The target was a DUF5678 domain-containing protein.

Target sequence: MTFFESERATYHANYEALLVHEGKFVAIKGETIAGVRQTYDQVVELGYERFGPVPFLVKRIRLEDDTTSHFIRP

Starting antibody Fv, numbered sequentially along each chain: VH: QVQLKESGPGLVAPSQSLSITCTVSGFSLTDHFVHWVRQPPGKGLEWLGVIFLKGSTYYNSALMSRLSINRDNSKSQVFLKLNSLQTDDTAIYYCARNNYTEGQVFSYWGQGTLVTVSA VL: DIQMTQSPASLSASVGETVTITCRASENIYDRLAWYQHKQGKSPQLLVYNADNLEEGVPSRFSGSGSGTQFSLKINSLQPEDFGSYYCQHHFFLPLTFGGGTKLEIK

Predicted complex (target, then binder):
Amino acid sequence: MTFFESERATYHANYEALLVHEGKFVAIKGETIAGVRQTYDQVVELGYERFGPVPFLVKRIRLEDDTTSHFIRP
Amino acid sequence: QVQLKESGPGLVAPSQSLSITCTVSGFSLTDHFVHWVRQPPGKGLEWLGVIFLKGSTYYNSALMSRLSINRDNSKSQVFLKLNSLQTDDTAIYYCARNNYTEGQVFSYWGQGTLVTVSA
Amino acid sequence: DIQMTQSPASLSASVGETVTITCRASENIYDRLAWYQHKQGKSPQLLVYNADNLEEGVPSRFSGSGSGTQFSLKINSLQPEDFGSYYCQHHFFLPLTFGGGTKLEIK
Repeated sequence: MTFFESERATYHANYEALLVHEGKFVAIKGETIAGVRQTYDQVVELGYERFGPVPFLVKRIRLEDDTTSHFIRP
Repeated sequence: QVQLKESGPGLVAPSQSLSITCTVSGFSLTDHFVHWVRQPPGKGLEWLGVIFLKGSTYYNSALMSRLSINRDNSKSQVFLKLNSLQTDDTAIYYCARNNYTEGQVFSYWGQGTLVTVSA
Repeated sequence: DIQMTQSPASLSASVGETVTITCRASENIYDRLAWYQHKQGKSPQLLVYNADNLEEGVPSRFSGSGSGTQFSLKINSLQPEDFGSYYCQHHFFLPLTFGGGTKLEIK
């Protein structure tokens, strides 16, 4: 079973913009991105401030899609 | 090196207040939450509350009327206060911190301080 | 609040045996479950987080499994130093709660 399907879709849909912040953390609820922060606890606090005490996705922004793809020439 | 150390009163009378200081080193209170956990003798672990990076708090609902957590960032100290003490507040009190990337799980603990509430 | 129900409350086993401790959450916590060991006179020690991720420095004979509402901690080839109490804790959202604990005694 895949957790947080809506939030994962939001992450994917915004991946290029988020990747500028590789290594930082993003908090997402539904289609809403609360923001990006340097540390896990910083983004968790932002998520609680923006979404309240409800489940939301926290994810480290990574180059995961690039590790398996090579685009050398069209 | 991340370290946490609790300092408490040892013995306190019922109806009085308990104050415990958690002194931290190796990290900033503006980067990591600090949690409090206690264990009454012969019983399990009980989460008490957390102080967030901006100083707001969230408490165990069973204790929230008597519990406060405060801090002094310049001294790297977090304070636990529990009012209107009862004998069943006797416990080892811990402060704890999560690991960097994996959620509110406690990789770092203080050594704990025993507080005995007795007439 | 999410309640964590842990079983058994106590367990006796011999060195070399494999034991399993279970934990149930009152609602879906996905994989957000941790396991701790707590030996008398010491601070608790994190063993497993996110259901099946072993904390650095923890022996590989420990393993976690489960998702949703049912979780297990398995200790293969039990050693004398594994004697003590074990607690699950959810880390899905606040408030955090611990299971009631399992006391593991060596026969």

All structures and effects on binding described here were computed, not measured.

In the first trial, the complex was predicted to form about as readily with heavy-chain T101G as without it. Threonine had only grazed target Y40, and glycine merely brushed Y40, H70 and I72, so the side chain appeared to contribute little. The starting design remained the incumbent.

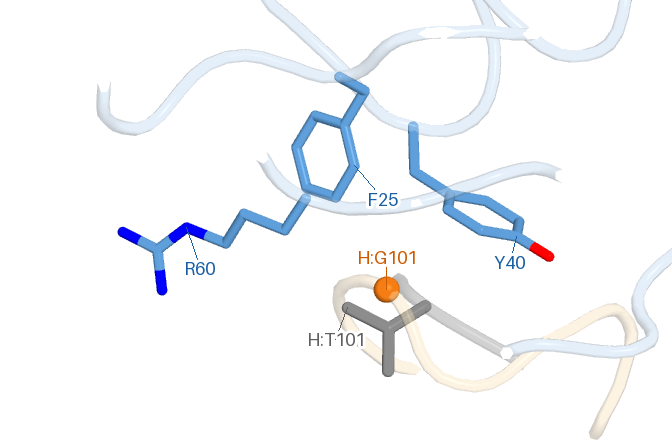
Heavy-chain T101G near target F25, Y40 and R60, with the old side chain gray, the new one orange and target residues blue. Dashes in these pictures mark polar contacts in a single prediction; the text goes by what most predictions agree on, which may be fewer bonds.

The computed effect of heavy-chain F33M was favorable, and the mutant became the incumbent. In CDR-H1, methionine kept the backbone hydrogen bond to target D41 and the packing against D41 and V44, but gave up contact with E45. Light-chain F93 also reached target V54. A flexible side chain may have fitted this helix better than a rigid ring.

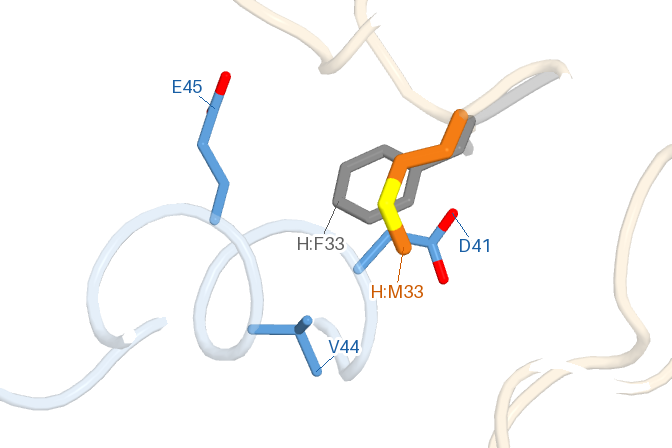
Heavy-chain F33M beside target D41, V44 and E45.

Light-chain F93V undermined the predicted interaction and was discarded. Valine still touched target V54 and P55, but neighboring light-chain F92 lost target F4, and light-chain D31 lost its salt bridge to target R73. The larger ring may have helped seat the light chain against these loops.

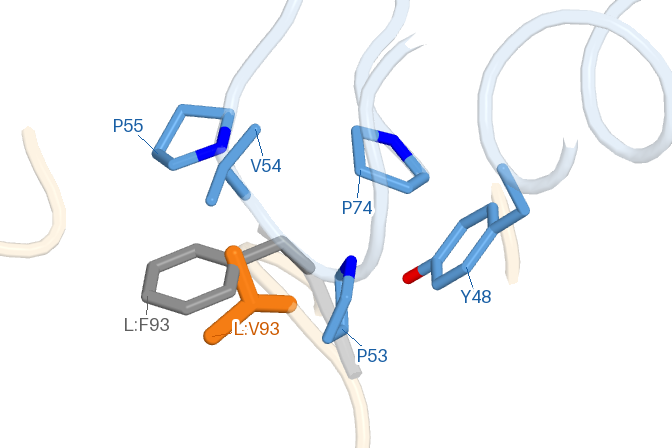
Light-chain F93V near target Y48, P53, V54 and P55.

Edited by heavy-chain Y58G, the binder was expected to bind less strongly, so the incumbent stood. Tyrosine in CDR-H2 had rested against target P53, whereas glycine made no lasting contact, and the salt bridge to target R73 again disappeared. Covering the nonpolar proline ring probably required a side chain here.

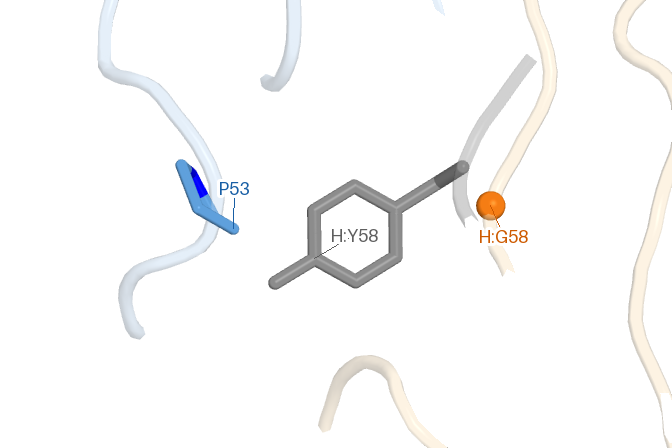
Heavy-chain Y58G beside target P53.

With heavy-chain L53N + light-chain D31Y + light-chain F92M in place, predicted binding fell sharply, and the set was rejected. N53 added hydrogen bonds to target D41 and E45, and Y31 traded the R73 salt bridge for packing against target F3, R73 and P74. M92 kept target P55 but lost F4. The new contacts evidently did not compensate, although no single mutation could be blamed.

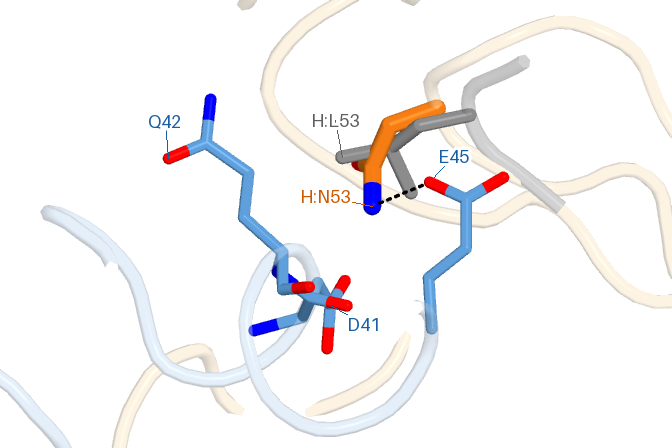
Heavy-chain L53N beside target D41, Q42 and E45.

The complex was predicted to form more readily after light-chain R32W, which was carried forward. Arginine in CDR-L1 had only skimmed the target, whereas tryptophan lay against target F3, F4 and R73. A broad aromatic face plausibly suited the phenylalanines better than a charged group did. Light-chain F93 also gained target P53, while heavy-chain N98 lost its hydrogen bond to target D41.

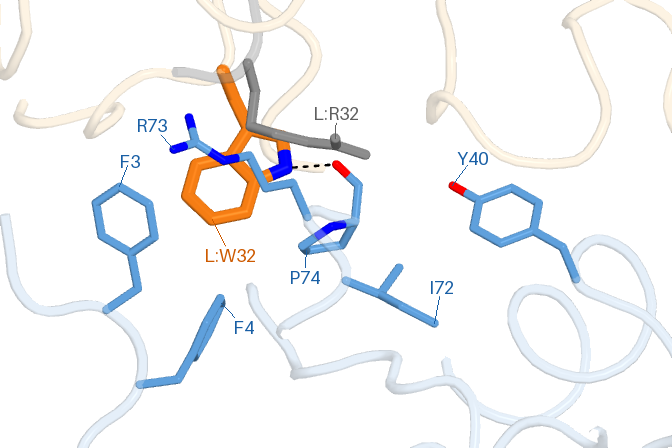
Light-chain R32W among target F3, F4, R73 and P74.

Heavy-chain G103D + light-chain D31N + light-chain W32R had an unfavorable computed effect and was not kept. D103 lost glycine's backbone hydrogen bond to target Y40, N31 lost the R73 salt bridge, and R32 only grazed target F3. Giving up the aromatic packing probably contributed, given the preceding trial, but the other mutations were not separated from it.

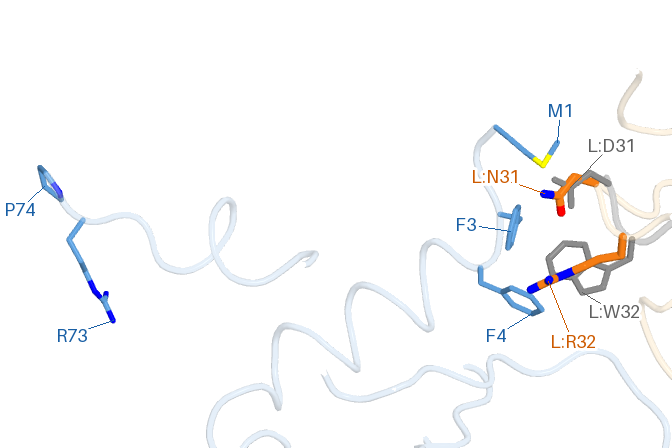
Light-chain W32R + D31N near target M1, F3, F4 and R73.

Light-chain D31G left the predicted interaction essentially undisturbed, and the incumbent was retained. Glycine lost the salt bridge to target R73 and made no stable contact, while heavy-chain N98 regained its hydrogen bond to target D41. The salt bridge therefore seemed dispensable, which made its loss a doubtful explanation for the earlier declines.

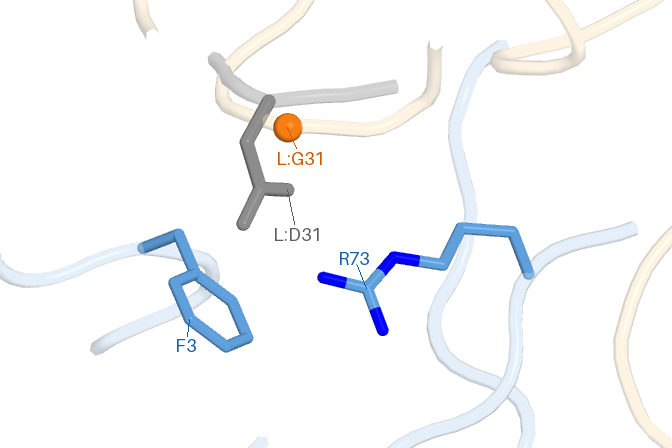
Light-chain D31G near target F3 and R73.

Carrying heavy-chain Y58L + light-chain W32Y + light-chain P95L, the binder was expected to bind more strongly, and it became the incumbent. L58 kept target P53 and added Y48, Y32 kept target F3 and F4 but released R73, and L95 reached target P53 where proline had made no lasting contact. The backbone hydrogen bond to target Y48 passed from light-chain L94 to heavy-chain T57, and L94 gained packing against target V44 and F56. Fuller nonpolar coverage may explain the gain, but the credit belonged to the set as a whole.

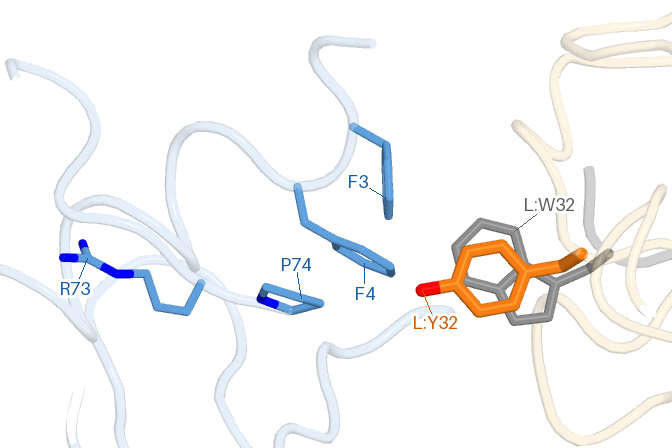
Light-chain W32Y near target F3, F4, R73 and P74.

With heavy-chain F52Y + heavy-chain S56V + light-chain F92L, predicted binding dropped steeply, and the incumbent stood. Y52 kept target E45 but lost Y48, V56 lost serine's marginal contacts, and L92 lost target F4 and barely reached P55. Heavy-chain T57 and L58 also parted from target Y48. Disruption of both aromatic patches was a plausible cause, though the individual shares were unresolved.

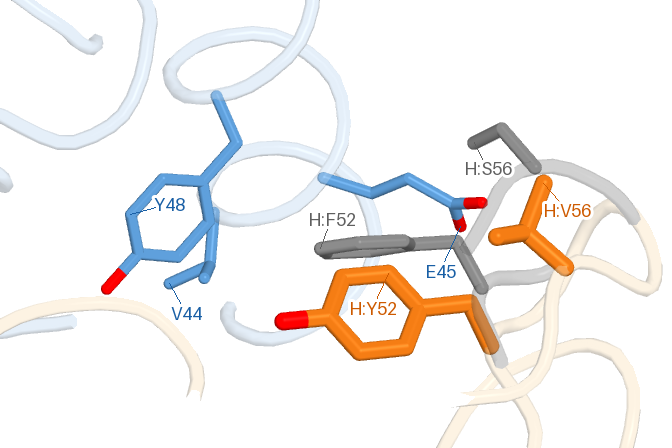
Heavy-chain F52Y + S56V near target V44, E45 and Y48.

The complex was predicted to form about as readily with light-chain Y30N, which was not adopted. Like tyrosine, asparagine lay against target F3, and it added a hydrogen bond to that residue's backbone. Light-chain N28 gained contacts with target M1 and F3 as light-chain Y32 lost F3, so the changes may have offset one another.

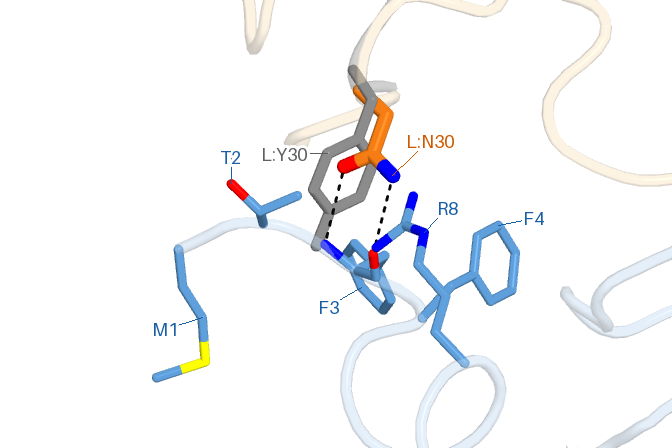
Light-chain Y30N near target M1, T2, F3 and F4.

The computed effect of heavy-chain H32Y + L53S + N98V was unfavorable, and the set was dropped. Y32 pressed against target D41, which histidine had only grazed, but V98 could not keep asparagine's hydrogen bond to it. S53 gained a hydrogen bond to target E45 while losing leucine's packing against D41 and Q42. Heavy-chain K54 also lost its salt bridge to target E49 and approached the like-charged R37. Any of these losses could have contributed.

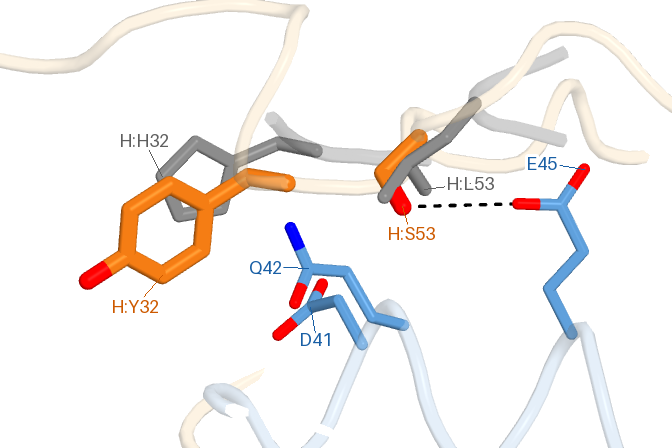
Heavy-chain L53S + H32Y beside target D41, Q42 and E45.

Light-chain L94R severely undermined the predicted interaction and was rejected. Leucine in CDR-L3 had nestled against target V44, Y48 and F56, whereas arginine made only a backbone hydrogen bond to Y48. The binder shifted on the target, and heavy-chain L58 lost target Y48 and P53. This hydrophobic patch probably could not accommodate a long, charged side chain.

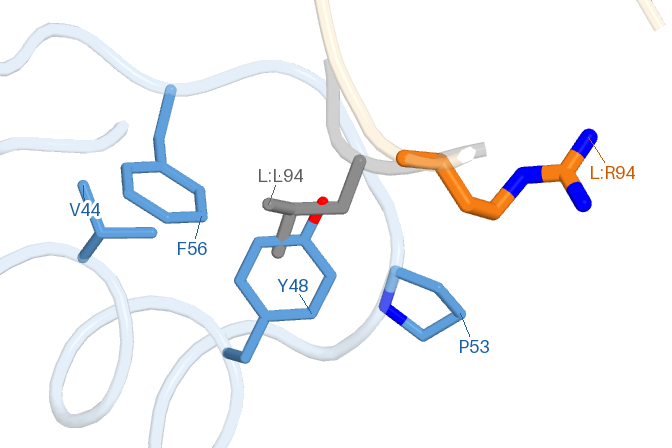
Light-chain L94R near target V44, Y48, P53 and F56.

Edited by heavy-chain F52L, the binder was expected to bind far less strongly, so the incumbent was kept. Leucine still touched target E45 and Y48, but heavy-chain T57 lost its hydrogen bond to Y48, heavy-chain L58 lost target P53, and light-chain L94 lost target F56. Phenylalanine's shape may have organized the surrounding contacts. Tyrosine had also fared badly here, albeit alongside other mutations, suggesting that aromaticity alone might not suffice.

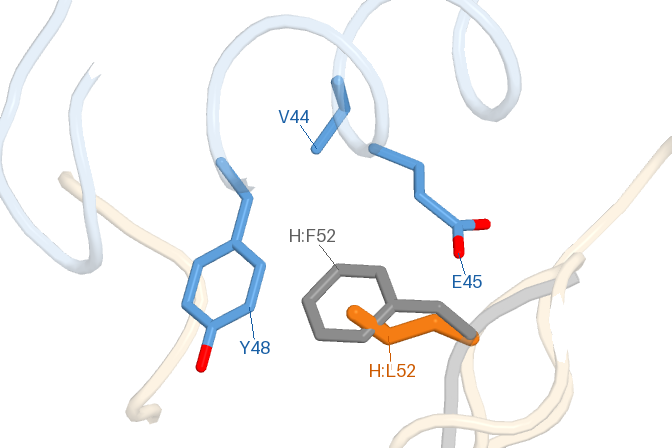
Heavy-chain F52L beside target V44, E45 and Y48.

With heavy-chain H32K in place, predicted binding stayed about level, and the incumbent was unchanged. Lysine replaced histidine's glancing contact with packing and a salt bridge to target D41. The contacts did not explain the lack of benefit, although the cost of desolvating charges can cancel their attraction.

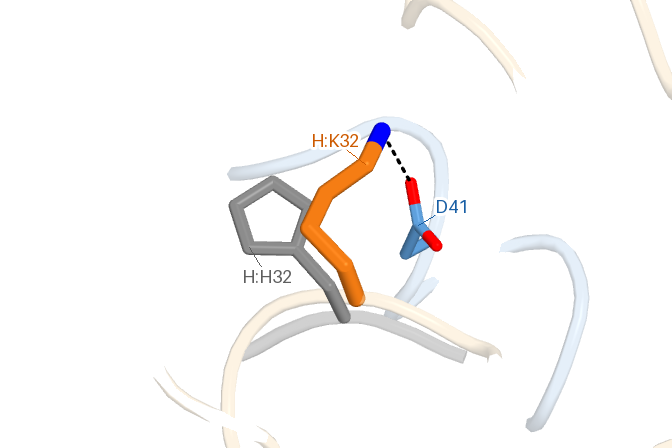
Heavy-chain H32K beside target D41.

The best design combined heavy-chain F33M + Y58L with light-chain R32Y + P95L. It was predicted to bind far better than the starting design, with a confidently modelled interface.

Final sequence: VH: QVQLKESGPGLVAPSQSLSITCTVSGFSLTDHMVHWVRQPPGKGLEWLGVIFLKGSTLYNSALMSRLSINRDNSKSQVFLKLNSLQTDDTAIYYCARNNYTEGQVFSYWGQGTLVTVSA VL: DIQMTQSPASLSASVGETVTITCRASENIYDYLAWYQHKQGKSPQLLVYNADNLEEGVPSRFSGSGSGTQFSLKINSLQPEDFGSYYCQHHFFLLLTFGGGTKLEIK

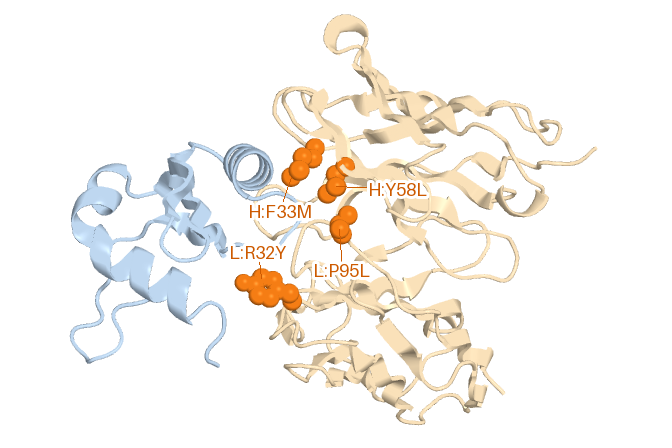
The whole final complex, with the target pale blue, the binder pale orange and side chains that differ from the start as orange spheres.

Overall, the predictions favored well-fitted nonpolar coverage of target V44, Y48 and the P53–F56 loop. This came from phenylalanine at heavy-chain 52 and light-chain 93, methionine at heavy-chain 33, and leucine at heavy-chain 58 and light-chain 94 and 95, although L58 and L95 were only introduced as part of a set. Target F3 and F4 were best met by an aromatic residue at light-chain 32, supported by light-chain F92. Along the target helix, the favored design retained heavy-chain L53 against D41 and Q42, K54 paired with E49, and N98 hydrogen-bonded to D41, though none was tested alone.

The predictions argued against a smaller side chain at heavy-chain 52 or light-chain 93, glycine at heavy-chain 58, and arginine at light-chain 32 or 94. Heavy-chain 32 and 101 and light-chain 30 and 31 tolerated the single mutations tried, and adding or removing a salt bridge among these positions mattered little beside the fit of the hydrophobic side chains.